A tryptophan on the face of a helix is the most distinctive residue of this site on a nucleotidyltransferase domain-containing protein from Chloroflexota. The binder is a 75-residue minibinder. All structures and outcomes here come from computation, and no affinity has been measured.

Target sequence: MNNKLRKAKLDAQDTRIARRFKKKLRQRLEILSLTVFGSRARGDASPESDMDVFIEVPVLTPDVRTAISEAAWEVSLDSGVVVSTIVTTPDEIRDGPMGANPLLISIEREGVPV

Starting binder: MIFFVKFIARARGKKRNEEERELYREFLELVREVLSDDATERVDRGFEYADEKGMEPFIVLRVMVRMLRREKAQQ

Predicted structure:
């Protein structure tokens, strides 16, 4: 029997980074969910890997995009880990091209909700 | 642009080895390639944040280069 341990949890440092990002976002806008995905969620990241974050907001406006980008830059500077974001809305998932994005399968399977 | 200029002056005075020189040159090239007013404003706000925190210039450059590369790749 051979086990390939799948890591569906963030380590303590990545959890702290993600929670700080969520806190910064909530100070400026409403978010419906924040989910870390990609190599840090799978547990196969190097220290140099980006933190890939999937963010769902009620409505996506230019001001919301700017606030998310600014928070991501601040957290990236603070932590030394580059935060990379994908932002969507329930409408985009239901009725738009995001609903057909294969990334949703990866996030559902391997994502770590924060 | 105010915090960008202030940061460049500090980084120029602290260059010491080949890795830091290469990082600085790459940063300058990426800044020249960032094309939008929104991206330029975000970069300057990032330098303002770093200045408020008293961050070491070449640590900031390393993060900024990675962020700018990502911005460029999305264009």
């Amino acid at each position: 029997m051979n086990n390939k341990l799948r890591k569906a949890k963030l380590d303590a440092q990545d959890t702290r980074i993600a929670r700080r990002f969520k806190k910064k976002l909530r100070q400026r806008l409403e978010i419906l969910s924040l989910t870390v995905f990609g190599s840090r969620a799978r547990g196969d990241a190097s220290p140099e890997s980006d933190m890939d974050v999937f963010i769902e907001v009620p409505v996506l406006t230019p001001d919301v995009r700017t606030a998310i980008s600014e928070a991501a830059w601040e957290v990236s500077l603070d932590s030394g880990v580059v935060v990379s974001t994908i932002v969507t809305t329930p409408d985009e998932i239901r009725d738009g091209p995001m609903g057909a994005n294969p990334l949703l399968i990866s996030i559902e399977r391997e994502g770590v909700p924060v | 642009m105010i915090f960008f200029v202030k940061f460049i002056a500090r980084a120029r005075g602290k260059k010491r080895n080949e890795e830091e020189r290469e990082l600085y040159r790459e940063f300058l090239e990426l800044v020249r390639e960032v094309l939008s007013d929104d991206a330029t404003e975000r970069v300057d706000r990032g330098f303002e944040y770093a200045d408020e925190k008293g961050m070491e210039p070449f640590i900031v450059l390393r993060v900024m280069v990675r962020m700018l590369r990502r911005e460029k790749a999305q264009q």

The target's tryptophan is W73, which shares its helix with S69, E70, S76, L77 and D78. The site also includes the loop residues E48, D50, G80 and V82 and the strand residues D52 and S84. The binder faces it with helices 3 and 4 and the loop between them. Each mutant is made from, and compared with, the best design so far, called the parent.

## Mutant 1: V63F

V63F probably impairs binding, according to the prediction. In the parent, V63 on binder helix 4 rests against the target's S76 and L77. With phenylalanine there, no reliable complex emerges. The rigid ring may be awkward to seat in this backbone, but there are no contacts to check that against.

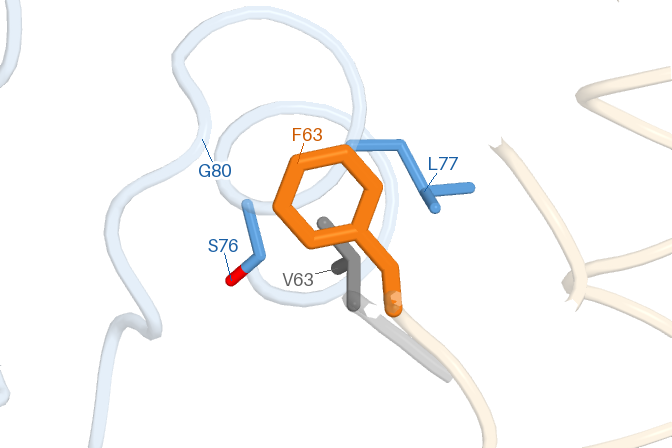
V63F near the target's S76, L77 and G80, with the old side chain in gray, the new one in orange and target residues in blue. Here and below, any dashes link polar atoms that lie close in one sampled model; the discussion ignores those that don't recur across predictions.

## Mutant 2: R70Q

Basically, R70Q pushes predicted binding downward. R70, on binder helix 4, forms salt bridges with the target's D50 and D52 and a hydrogen bond with S84. The mutant's placement on the target is uncertain. Glutamine can hydrogen-bond but is shorter and neutral, so the aspartates presumably miss their positive partner.

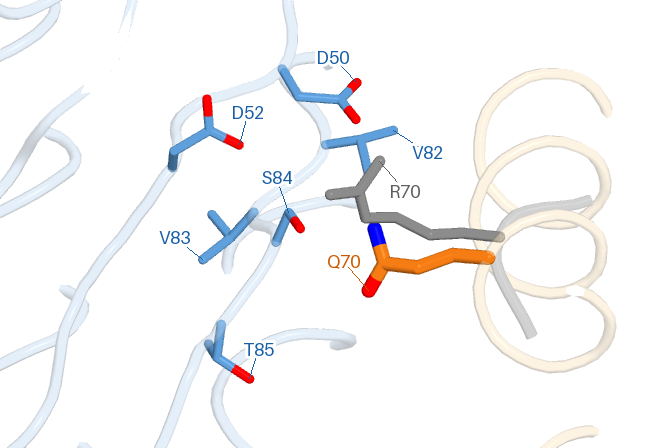
R70Q with the target's D50, D52 and S84.

## Mutant 3: R45K and L68W

Per the model, R45K with L68W probably lowers affinity for the target. R45, on binder helix 3, pairs with the target's E70, while L68 on helix 4 only grazes the target's W73. The mutant finds no dependable binding mode. Either lysine's shorter reach or tryptophan's bulk could be responsible.

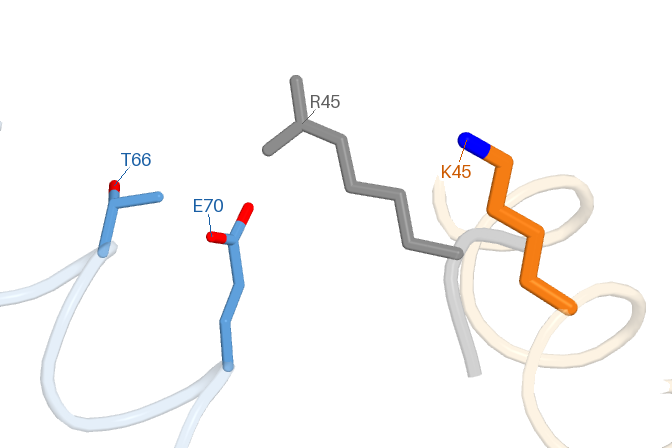
R45K beside the target's T66 and E70.

## Mutant 4: R66M

R66M probably impairs binding in the model. R66, on binder helix 4, forms salt bridges with the target's E48 and D50, hydrogen-bonds to the backbone of E48 and G80, and lies against V82. The mutant cannot be placed with confidence. Methionine could supply the nonpolar contact, but it has neither the charge nor the hydrogen-bond donors that these loops seem to need.

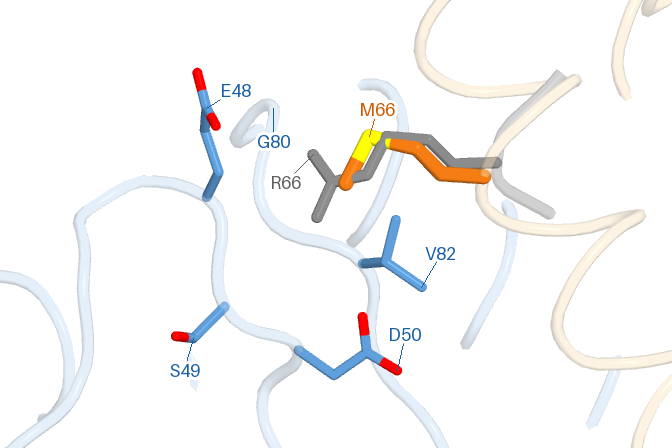
R66M among the target's E48, D50, G80 and V82.

## Mutant 5: V63L

Basically, V63L pushes predicted binding sharply upward. Where valine touches the target's S76 and L77, leucine touches L77 and G80. Elsewhere, the binder's M67 takes over from its M64 in contacting the target's L77, and the binder's E71 and Q74 gain hydrogen bonds to the target's W73 and S84, respectively.

Leucine is longer than valine and more adaptable than phenylalanine, which may let it fit snugly at the end of the target helix. This mutant becomes the parent.

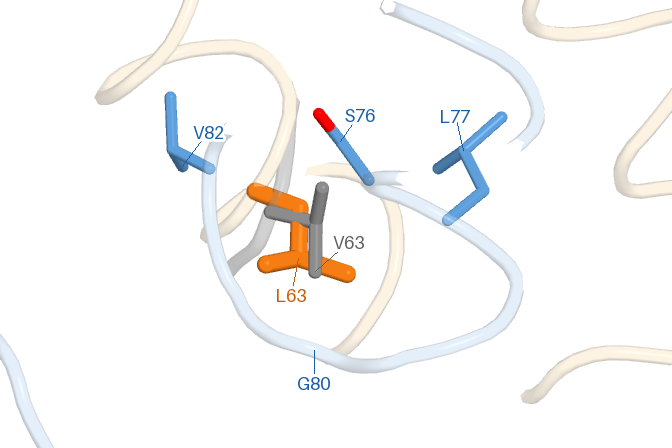
V63L against the target's S76, L77, G80 and V82.

## Mutant 6: I59Y

Per the model, I59Y probably boosts affinity for the target. I59, on binder helix 4, has no lasting contact with the target. Tyrosine reaches across and hydrogen-bonds to the backbone of the target's L77 and G80. The end of a helix typically leaves backbone groups without partners, and a hydroxyl on a long, rigid side chain appears well suited to them. Y59 is carried forward.

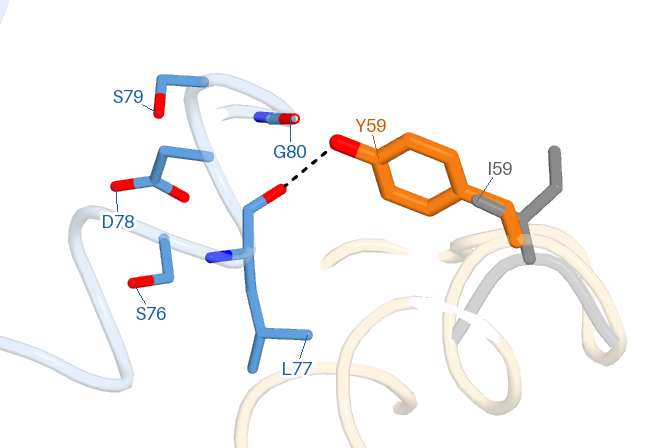
I59Y by the target's L77, D78, S79 and G80.

## Mutant 7: G46R and M55K

G46R with M55K probably improves binding, as modelled. G46, on binder helix 3, only brushes the target's W73 and L77. Arginine lies against W73, hydrogen-bonds to it through its own backbone, and adds a hydrogen bond to the target's S69. In the binder's loop, K55 keeps methionine's contact with the target's L77.

The binder's Y49, V60 and L63 also close around the target's W73, while its V43 leaves that ring and its M67 leaves the target's S76 and L77. Better burial of the tryptophan is a plausible explanation, though neither mutation is tested alone. Both enter the parent.

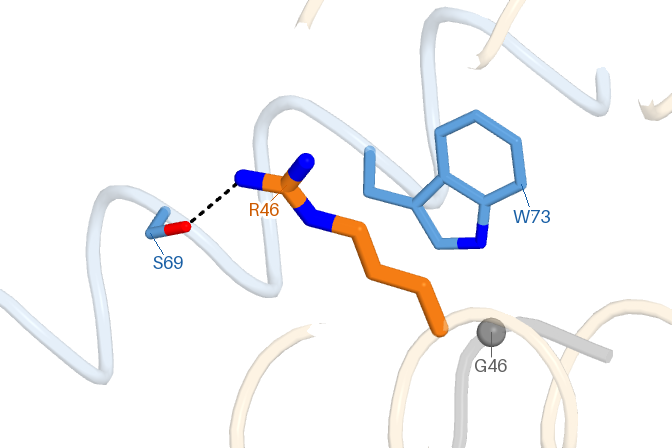
G46R with the target's S69 and W73.

## Mutant 8: M67W and R70Y

Basically, M67W with R70Y pushes predicted binding steeply downward. On binder helix 4, M67 contacts the target's A72 and W73, and R70 engages D50, D52 and S84. The new tryptophan merely skims the target's S69, and the tyrosine skims T85. The binder's A50 gains contact with the target's L77, but its Q74 loses a hydrogen bond to the target's T85 backbone. Nonpolar packing and charge pairing disappear together, so the loss cannot be assigned to one mutation.

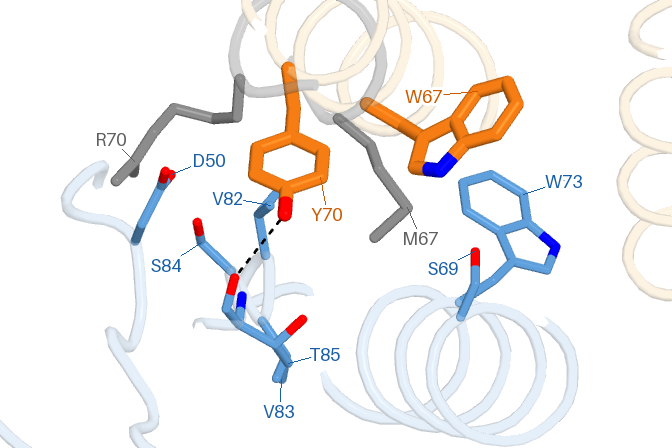
R70Y and M67W near the target's D50, S69, W73, S84 and T85.

## Mutant 9: R70P

Per the model, R70P probably lowers affinity for the target by a wide margin. Proline keeps none of arginine's links to the target's D50, D52 and S84. The binder's M67 picks up the target's V82, but its R46, Y49 and Q74 lose their contacts with the target's S69, W73 and T85, respectively. Besides removing the charge, proline may distort helix 4, which would account for such scattered losses.

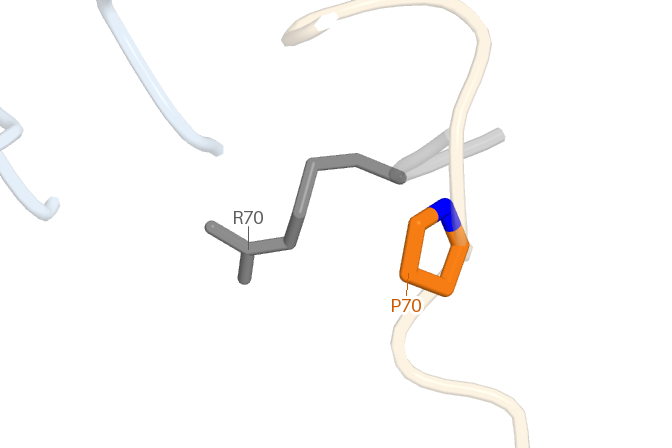
R70P, with the old binder laid onto the new pose and no target residue near enough to draw.

## Mutant 10: K55I and M64I

K55I with M64I probably impairs binding severely, going by the prediction. K55, in the binder's loop, leans on the target's L77, and M64 on helix 4 leans on the target's W73. The mutant yields no trustworthy complex. Both changes replace a long, flexible side chain with a shorter, β-branched one, which might reach its partner less easily, but their effects are not separated.

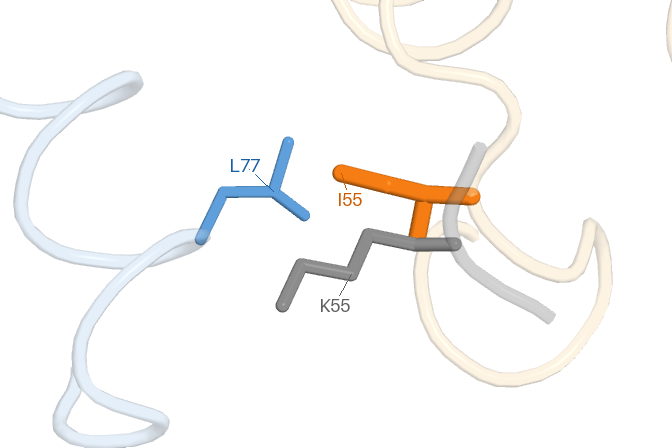
K55I next to the target's L77.

## Mutant 11: A11V and M67V

Basically, A11V with M67V pushes predicted binding upward. On binder helix 4, methionine at 67 touches the target's A72 and W73, whereas valine touches W73 and V82. A compact nonpolar group may sit more neatly between those two. Position 11, on binder helix 1, makes no steady contact with the target before or after, although it could act through the binder's fold. The parent takes both mutations.

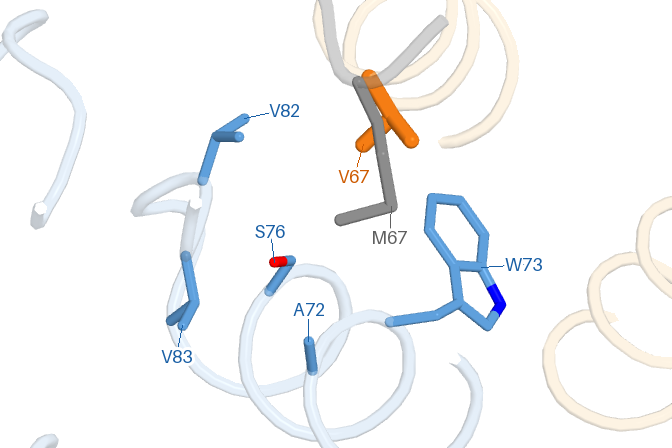
M67V among the target's A72, W73, S76 and V82.

## Mutant 12: Y59M

Per the model, Y59M probably lowers affinity for the target. Methionine preserves tyrosine's packing against the target's L77 but loses the hydrogen bonds to the L77 and G80 backbone. The binder's L63 also slips off the target's G80. Together with I59Y, this suggests that position 59 needs tyrosine's polar tip as well as nonpolar bulk.

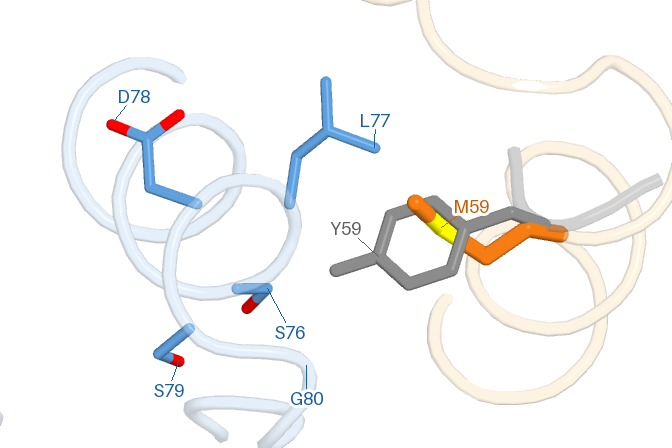
Y59M by the target's S76, L77 and G80.

## Mutant 13: A50G and R66K

A50G with R66K probably impairs binding heavily in the model. A50, on binder helix 3, has only marginal contact with the target's L77. R66 holds the target's E48 backbone, D50 and V82. No convincing pose is found for the mutant. Lysine keeps the charge but lacks arginine's broad hydrogen-bonding group, and glycine tends to loosen a helix, so either could contribute.

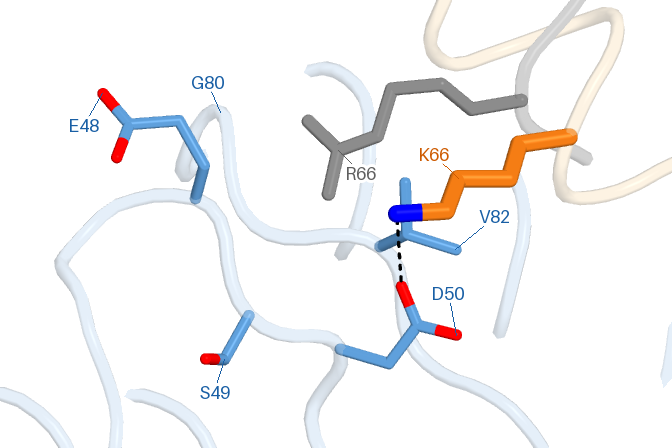
R66K near the target's E48, D50 and V82.

## Mutant 14: R66F and E71D

Basically, R66F with E71D pushes predicted binding far downward. Phenylalanine retains the contact with the target's V82 but gives up the D50 salt bridge and the hydrogen bond to the E48 backbone. Also on binder helix 4, shortening E71 removes a faint contact with the target's S69. The binder's Y49 loses the target's W73, and its R70 loses the target's D52. As with R66M, nonpolar contact seems a poor substitute for arginine, though E71D may share the blame.

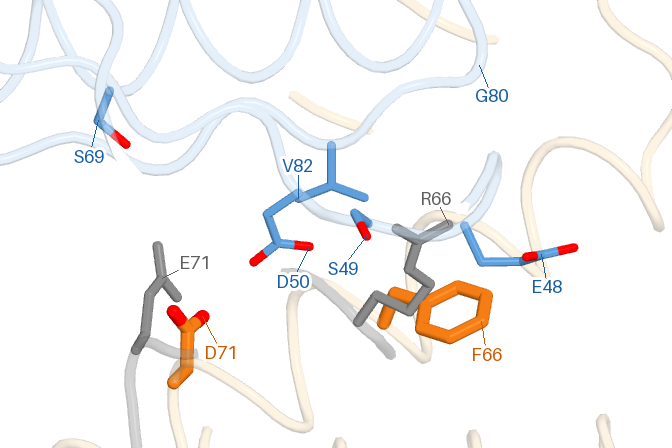
R66F and E71D with the target's E48, D50, S69 and V82.

## Mutant 15: R70K

Per the model, R70K probably does not alter affinity for the target appreciably. Lysine keeps the salt bridge to the target's D50 and still touches S84, but drops the D52 salt bridge and the S84 hydrogen bond. The binder's V67 also loses the target's V82. Set beside glutamine, tyrosine and proline, this suggests that positive charge near D50 matters most at position 70. With no clear gain, the parent keeps arginine.

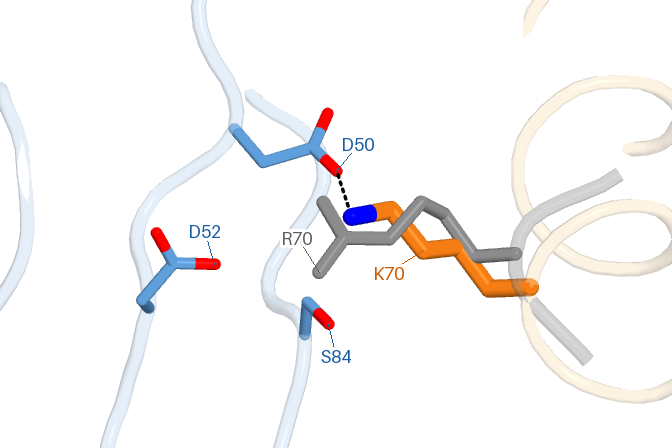
R70K facing the target's D50, D52 and S84.

## Mutant 16: Y59Q and L63F

Y59Q with L63F probably impairs binding greatly, as computed. Glutamine keeps none of tyrosine's contacts with the target's L77 and G80, perhaps because it is too short. Phenylalanine retains leucine's contacts with the target's W73, L77 and G80 and adds S76 and V82. The binder's K55 gains a hydrogen bond to the target's L77 backbone, while its V67 loses the target's V82.

The ring evidently can fit here, but its wider contact does not rescue the pair. Since Y59M and V63F each fare worse as single mutations, both positions are suspect.

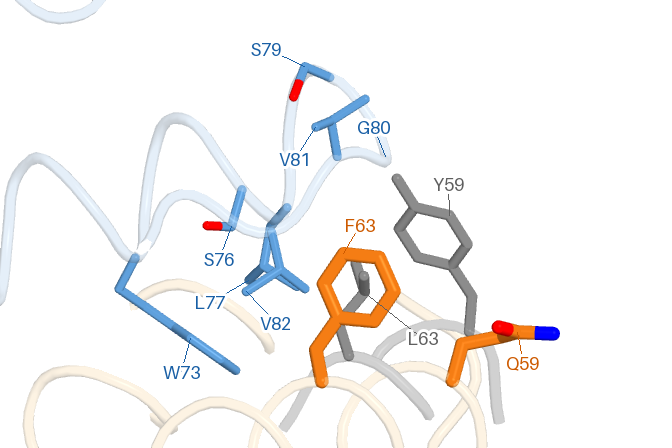
L63F and Y59Q around the target's W73, S76, L77, G80 and V82.

## Mutant 17: R46G and Y59V

Basically, R46G with Y59V pushes predicted binding strongly downward. Glycine at 46 keeps the backbone hydrogen bond to the target's W73 but loses the side-chain packing on that ring and the hydrogen bond to S69. Valine at 59 no longer reaches the target's L77 or G80, and the binder's Y49 comes away from W73. Both mutations strip out side-chain contacts gained earlier, and their shares of the loss are unknown.

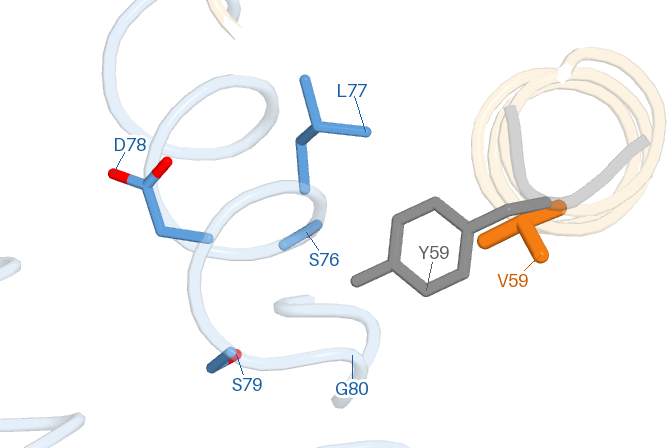
Y59V near the target's S76, L77 and G80.

## The best design

The best design is mutant 11, which carries A11V, G46R, M55K, I59Y, V63L and M67V. It is predicted to bind far better than the starting design, and its interface is modelled with confidence.

Final binder: MIFFVKFIARVRGKKRNEEERELYREFLELVREVLSDDATERVDRRFEYADEKGKEPFYVLRLMVRVLRREKAQQ

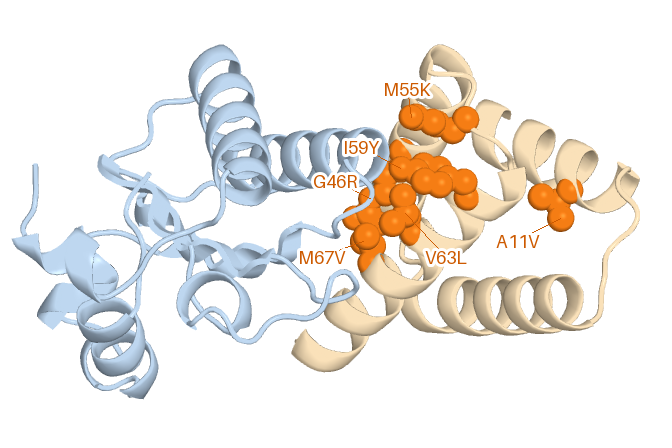
The final complex, with the target in pale blue, the binder in pale orange and side chains that differ from the start as orange spheres.

## What this target wants

The predictions favor a close-fitting cover over the target's W73 and L77. The binder's R46, Y49, V60, L63, M64 and V67 surround the tryptophan, while its Y49, K55, Y59 and L63 meet the leucine. Leucine is the preferred side chain at binder position 63, and compact valine serves at 67, although it is tested only alongside A11V.

Polar contacts frame this patch. Binder position 59 favors tyrosine, whose hydroxyl can reach the backbone at the end of the target helix. The acidic region around the target's D50 favors arginine at binder position 66 and either arginine or lysine at 70. The binder's R45, R46 and Y49 add links to the target's E70, S69 and D78, respectively.

The predictions argue against removing the charge at binder positions 66 or 70, putting proline in helix 4, replacing Y59 with a shorter or nonpolar side chain, or enlarging position 63 to phenylalanine. Tryptophan at 67 or 68, isoleucine at 55 or 64, lysine at 45 or 66, glycine at 50 and aspartate at 71 appear only in poorer double mutants, so the case against each is less certain.